Student: The target is large ribosomal subunit protein bL25 from the Patescibacteria group: MLTLNVKTRDSKNKLNEIRNGGEIPAVFYGREVKSTSISVSASEFKSVWKKGGNSSIINLKGLKDEREAVIHDMDIDPVSNQVRHIDFYIVKKGEKMETTVSLEFVGEAPAVKTLGGVLVKALRELNIEVLPKDLPQHINVDISSLIDMDSQIAVKDLVLPTGVTVTDDAEEVVVLITHAEEEKESEPVDISSIEIEKKGKKEEEPAE

The starting nanobody, numbered sequentially along its chain, is: EVQLVESGGGLVQAGGSLRLSCVASGIERRYFMLAWYRQPPGNERDWVATIFRFFRWRADSVKGRFTVSRDNAKNTLYLQMNSLEPEDTATYYCWDDRDTIWGQGTLVTVSS

Tutor: All structures and effects on binding here are computed by a model rather than measured.

Student: What does Phe55 to Glu do in the binder's CDR2?

Tutor: It is computed to be strongly unfavorable. Phe55 nestles among target Ser55, Ile57, Val70, Met97, Thr99 and Leu135. A charge probably suits this largely hydrophobic patch poorly, though the variant cannot be reliably placed.

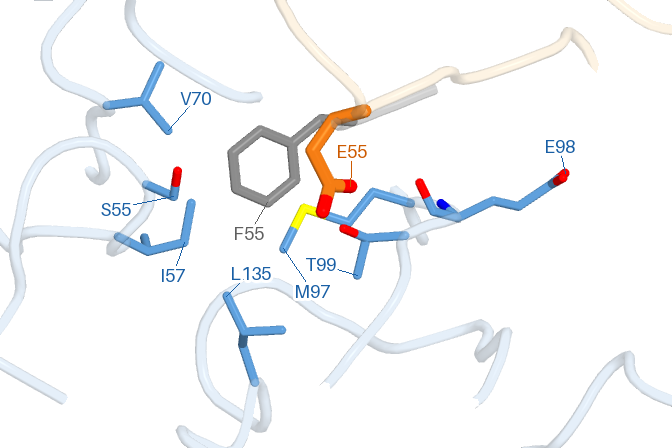
Phe55 (gray) to Glu (orange), overlaid on the earlier pose, with target residues including Ile57, Val70 and Met97 in blue. Each close-up shows one of several predicted models, with close polar atoms joined by dashes; the text follows the consensus of the predictions, so the two can differ.

Student: And next door, Arg56 to Asp?

Tutor: The calculation strongly disfavors it. Arg56 rests against target Glu98, and their backbones share a hydrogen bond. Aspartate might repel that glutamate, but there is no dependable pose to check.

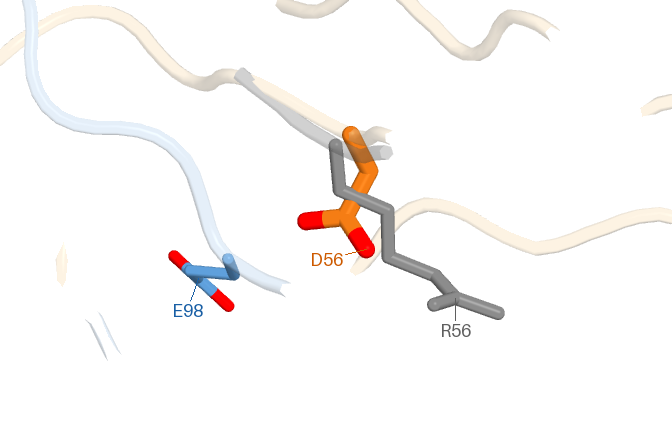
Arg56 to Asp, overlaid on the earlier pose beside target Glu98.

Student: What about Arg56 to Thr with Arg58 to Trp?

Tutor: The pair is strongly disfavored, and its pose is uncertain. Both CDR2 arginines originally meet target Glu98, Arg58 through a salt bridge. This design cannot separate the effects of replacing each.

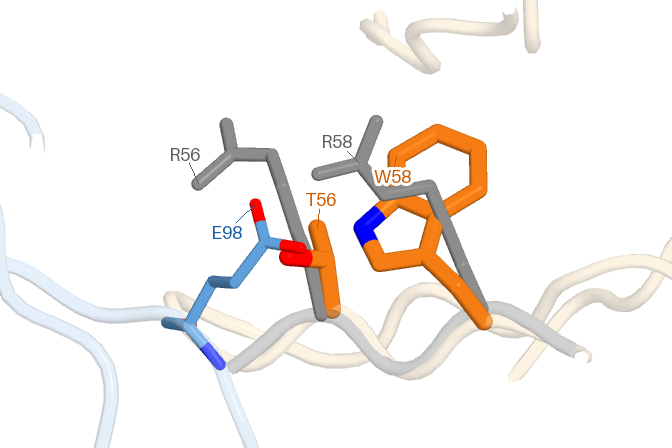
Arg56 to Thr and Arg58 to Trp, superimposed on the earlier pose near target Glu98.

Student: How about Phe55 to Leu with Arg58 to Lys?

Tutor: That is computed to be about neutral, so the start remains the current lead. Leucine keeps target Val70, Met97 and Thr99 while losing Ser55, Ile57 and Leu135, and lysine preserves the Glu98 salt bridge. Conserving hydrophobicity and charge may be enough here.

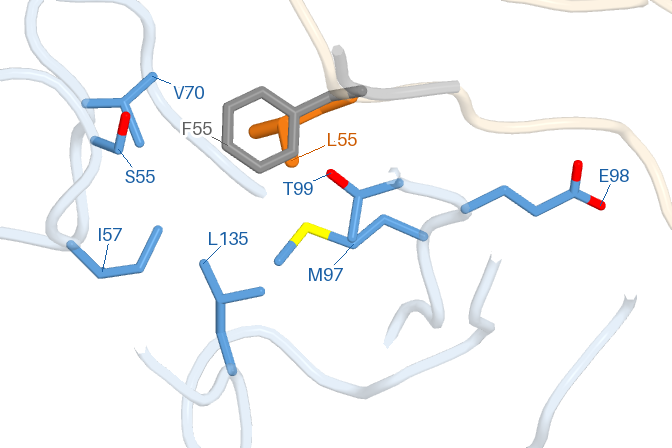
Phe55 to Leu among target residues including Val70, Met97 and Thr99.

Student: What happens with Arg53 to Asn in CDR2?

Tutor: The prediction hardly moves, and the substitution is not kept. Arginine leans on target Asn54, which asparagine only grazes, suggesting that contact contributes little.

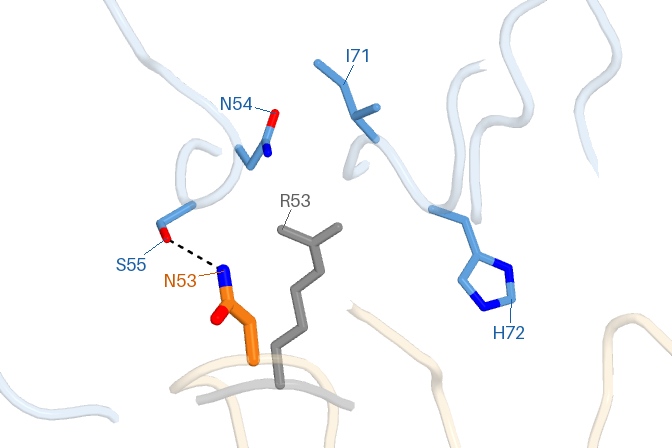
Arg53 to Asn near target Asn54, Ile71 and His72.

Student: And Phe52 to Pro in CDR2, with Arg98 to His in CDR3?

Tutor: This design is computed to be unfavorable, with no trustworthy pose. Phe52 covers target Val70 and His72, while Arg98 touches His72 and forms salt bridges with Asp73 and Asp87. Proline could distort the loop, and histidine is mostly uncharged; either might be responsible.

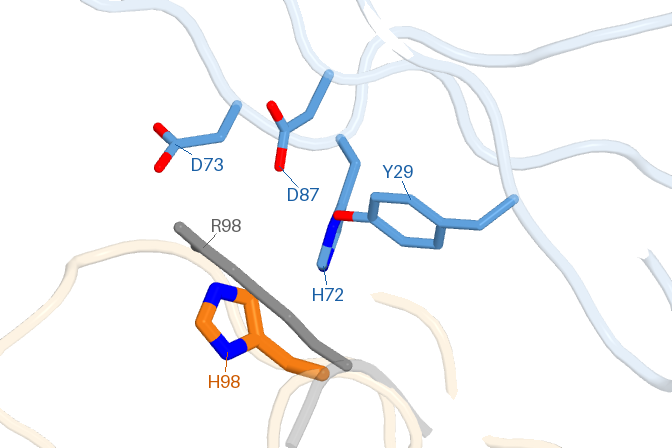
Arg98 to His, overlaid on the earlier pose near target His72, Asp73 and Asp87.

Student: What does Arg56 to Asn give?

Tutor: It is strongly disfavored. With no reliable placement, the fate of the backbone bond to target Glu98 is unknown. Asparagine is neutral, so charge repulsion alone cannot explain the losses at this position.

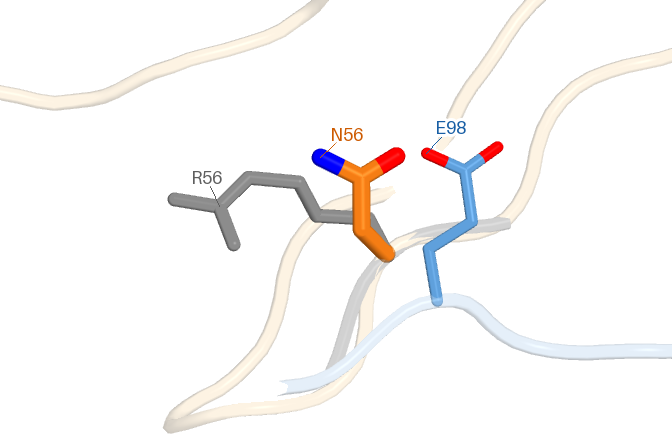
Arg56 to Asn, superimposed on the earlier pose beside target Glu98.

Student: And Trp57 to Arg, also in CDR2?

Tutor: It is computed to be highly unfavorable, leaving the pose unresolved. Tryptophan lies against target Val91, Glu95 and Met97. Arginine presumably cannot replace that broad ring, even with an acid nearby.

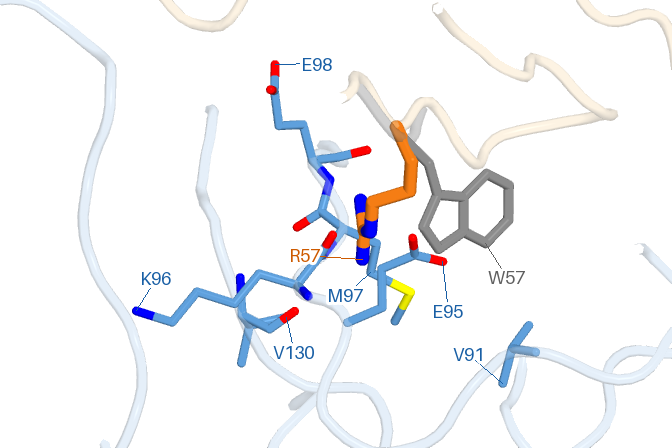
Trp57 to Arg, overlaid on the earlier pose near target Val91, Glu95 and Met97.

Student: How does Arg98 to Lys fare?

Tutor: It is favored by the calculation and becomes the current lead. Lysine retains the contact with target His72 and the salt bridges to Asp73 and Asp87, while binder Met33 gains a backbone hydrogen bond to His72. The slimmer cation may fit this acidic spot more easily.

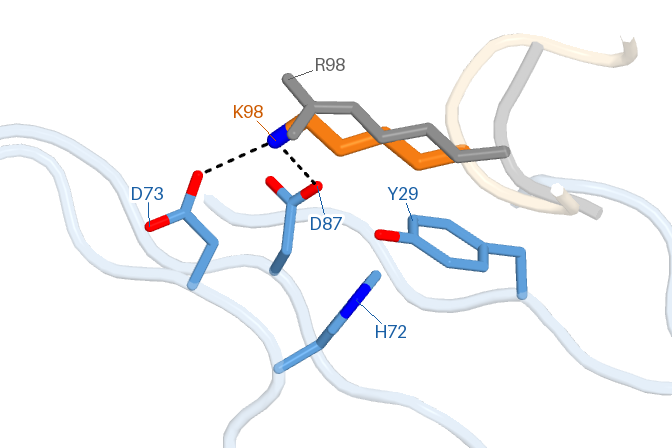
Arg98 to Lys beside target His72, Asp73 and Asp87.

Student: What about Phe54 to Tyr in CDR2, with Asp97 to Ser in CDR3?

Tutor: Together they are disfavored, and the pose shifts. Tyrosine keeps the backbone hydrogen bond to target Thr99 but loses the packing against Ser55. Aspartate rests on target Tyr29 and Tyr89, whereas serine merely brushes those and His72. Either loss could matter.

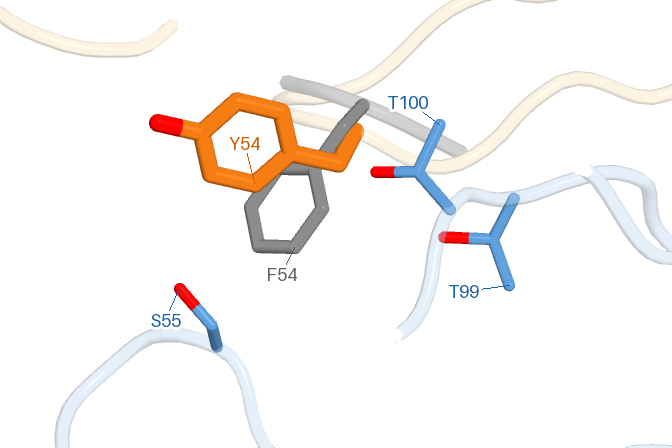
Phe54 to Tyr near target Ser55, Thr99 and Thr100.

Student: And Arg58 to Tyr?

Tutor: It is computed to be roughly neutral and is not carried forward. Packing against target Glu98 replaces the salt bridge, and binder framework residue Trp47 loses contact with target Glu95. That bridge looks replaceable.

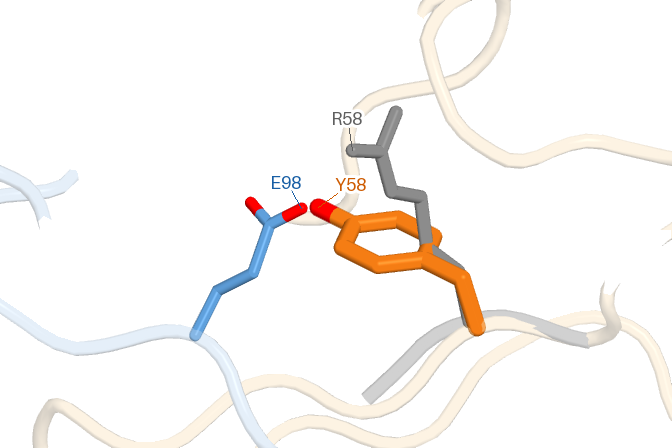
Arg58 to Tyr beside target Glu98.

Student: What comes of Phe52 to Ile?

Tutor: It is computed to be favorable and joins Lys98 in the current lead. Isoleucine keeps target Val70 and His72 and trades Ile71 for Tyr89. The pose shifts: binder Arg53 now touches His72 and hydrogen-bonds to its backbone, while binder Arg29, Met33 and Trp47 lose their respective links to Asp73, His72 and Glu95. A compact, branched hydrophobe may let the loop settle better.

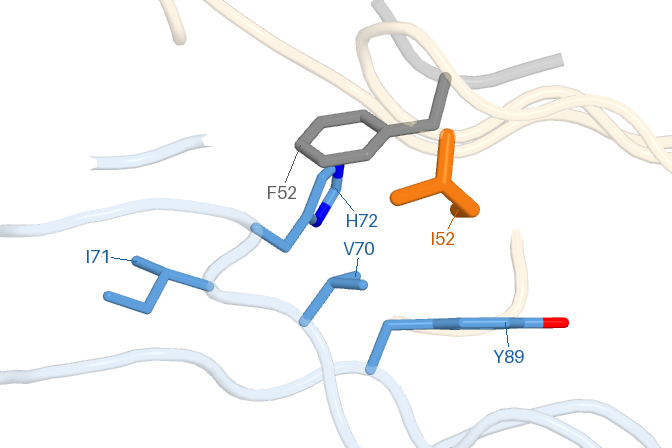
Phe52 to Ile among target Val70, Ile71, His72 and Tyr89.

Student: And Tyr31 to Arg in CDR1?

Tutor: The calculation is essentially indifferent, so tyrosine stays. It only skims target His72 and Asp73, and arginine finds no lasting partner, as expected for a peripheral position.

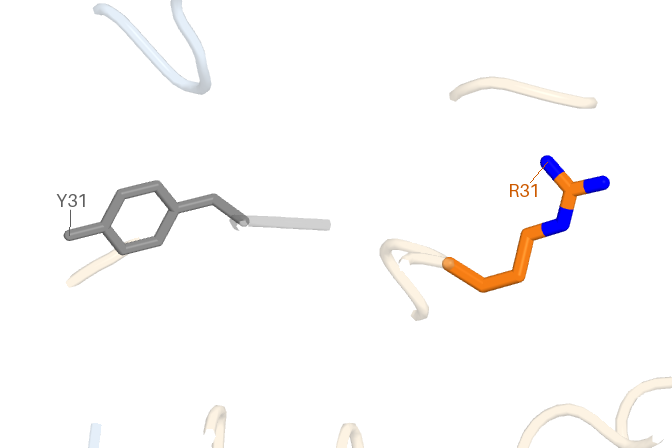
Tyr31 to Arg, with the old binder overlaid on the new pose and no target residue close enough to draw.

Student: What about Arg58 to Ser with Asp97 to Gly?

Tutor: The result is about neutral, and neither is kept. Serine gives up the salt bridge to target Glu98. Glycine replaces packing on target Tyr29 with faint contact to Tyr29 and Gly30. Binder Phe32 gains contact with target Asp73, possibly compensating.

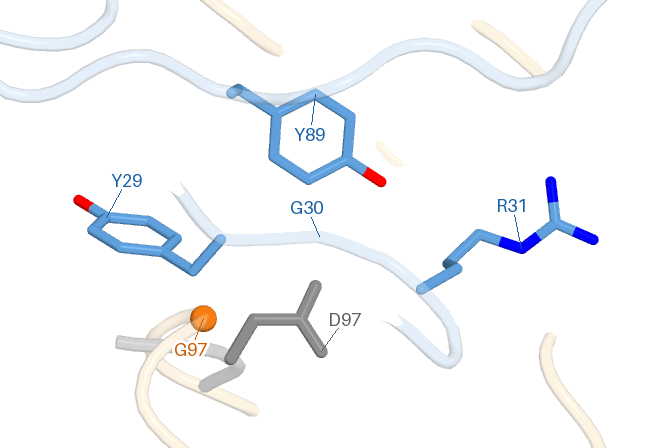
Asp97 to Gly near target Tyr29, Gly30, Arg31 and Tyr89.

Student: And Leu34 to Asp in CDR1, together with Arg53 to Asn?

Tutor: The calculation favors the pair, and both enter the current lead. Asp34 lightly touches target Tyr89, where leucine had no stable contact. Asn53 gives up arginine's packing on target Asn54 and His72 but hydrogen-bonds to the backbone of Ile71 as well as His72. Target Asp73 also gains packing from binder Phe32 and a renewed salt bridge from Lys98. Asn53 alone was neutral in an earlier setting, so neither substitution can take sole credit.

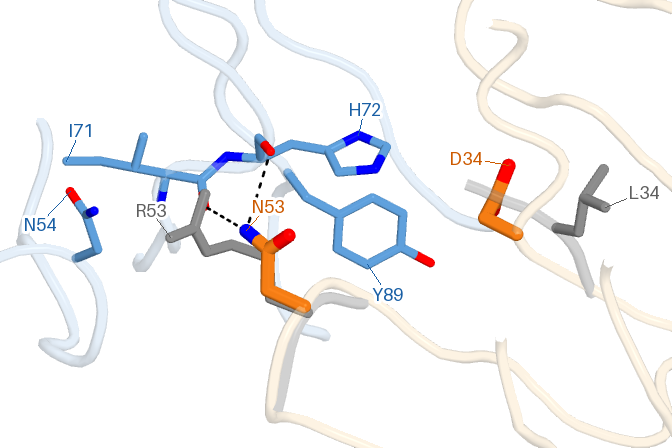
Arg53 to Asn and Leu34 to Asp, with target Asn54, Ile71, His72 and Tyr89.

Student: What does Arg56 to Thr do by itself?

Tutor: It is computed to make little difference, and arginine stays. Threonine preserves the backbone bond to target Glu98, so a positive charge seems unnecessary here. Its branching may suit an extended backbone better than aspartate or asparagine does, but those substitutions, like the threonine and tryptophan pair, were made in the starting design.

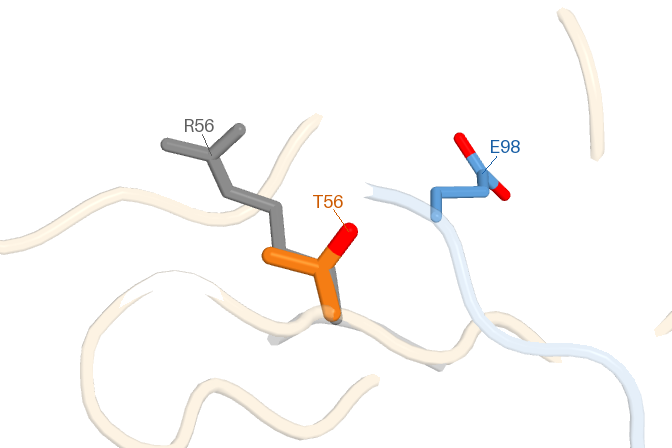
Arg56 to Thr beside target Glu98.

Student: How about Thr50 to Pro in CDR2?

Tutor: It is disfavored. Threonine sits just within reach of target Arg31 and Tyr89. Proline presses against Arg31, but binder Phe32 loses contact with target His72 and Asp73. The rigid ring may disturb the neighboring loop.

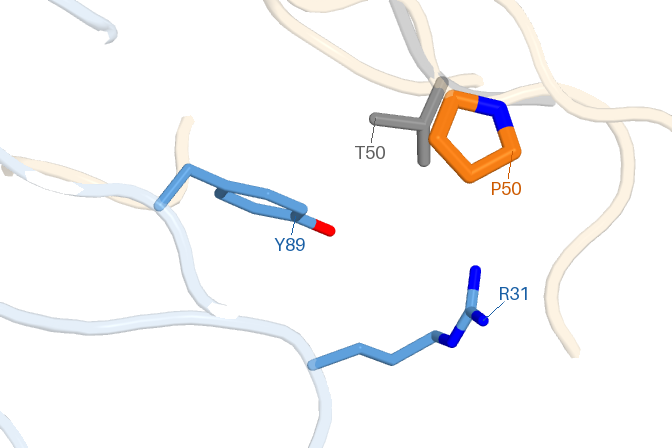
Thr50 to Pro near target Arg31 and Tyr89.

Student: And Ile52 to Tyr with Trp57 to Tyr?

Tutor: This design is computed to be strongly unfavorable. Tyr52 adds target Val91 to isoleucine's contacts, while Tyr57 keeps Glu95 and Met97, gains Lys96, and loses Tyr89 and Val91. Binder Asn53, Phe55 and Lys98 also lose their respective links to target His72, Ile57 and Asp73. Altered ring sizes may unsettle the wider interface, though neither substitution is isolated.

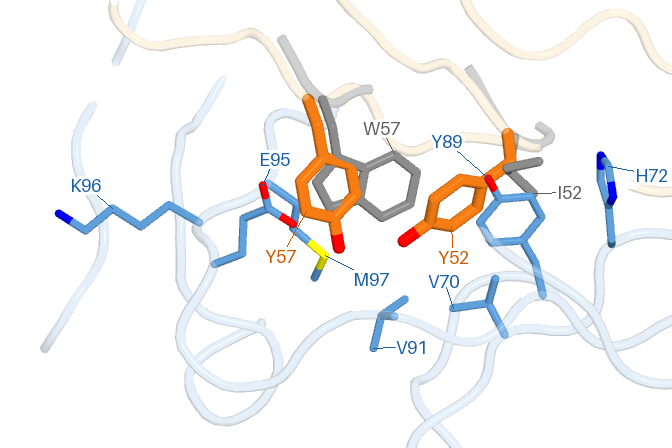
Ile52 to Tyr and Trp57 to Tyr, with target residues including His72, Tyr89, Val91 and Met97.

Student: Which design is best overall?

Tutor: The one carrying Leu34 to Asp, Phe52 to Ile, Arg53 to Asn and Arg98 to Lys. It is strongly favored over the start, with a confidently predicted interface: EVQLVESGGGLVQAGGSLRLSCVASGIERRYFMDAWYRQPPGNERDWVATIINFFRWRADSVKGRFTVSRDNAKNTLYLQMNSLEPEDTATYYCWDDKDTIWGQGTLVTVSS

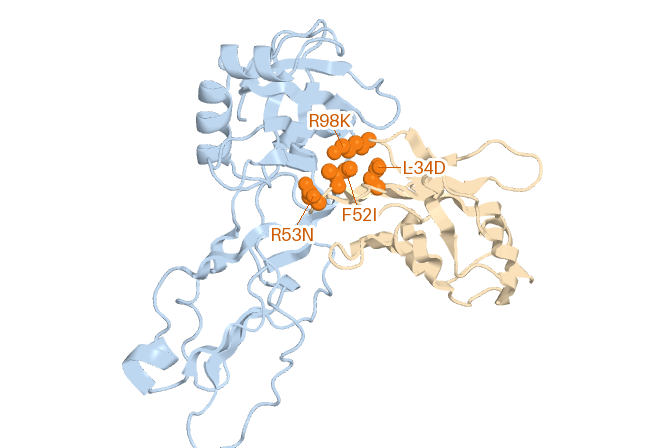
The final complex, with the target pale blue, the binder pale orange and side chains that differ from the start as orange spheres.

Student: So what does this target want from a binder?

Tutor: The predictions favor a hydrophobic CDR2: compact Ile52 against target Val70, His72 and Tyr89, Phe55 in the patch around Val70 and Met97, and broad Trp57 across Tyr89, Val91 and Met97. Leucine at binder position 55 appears tolerable, at least alongside Lys58.

Around that core, they favor hydrogen bonds from the backbone of binder positions 54 and 56 to target Thr99 and Glu98, and from Asn53, introduced with Asp34, to the target backbone at Ile71 and His72. In CDR3, lysine at 98 is the preferred partner for target Asp73 and Asp87. Binder positions 31 and 58 look more permissive.

The predictions argue against charged replacements for Phe55 or Trp57, aspartate or asparagine at 56, proline at 50, and tyrosines at 52 and 57 together.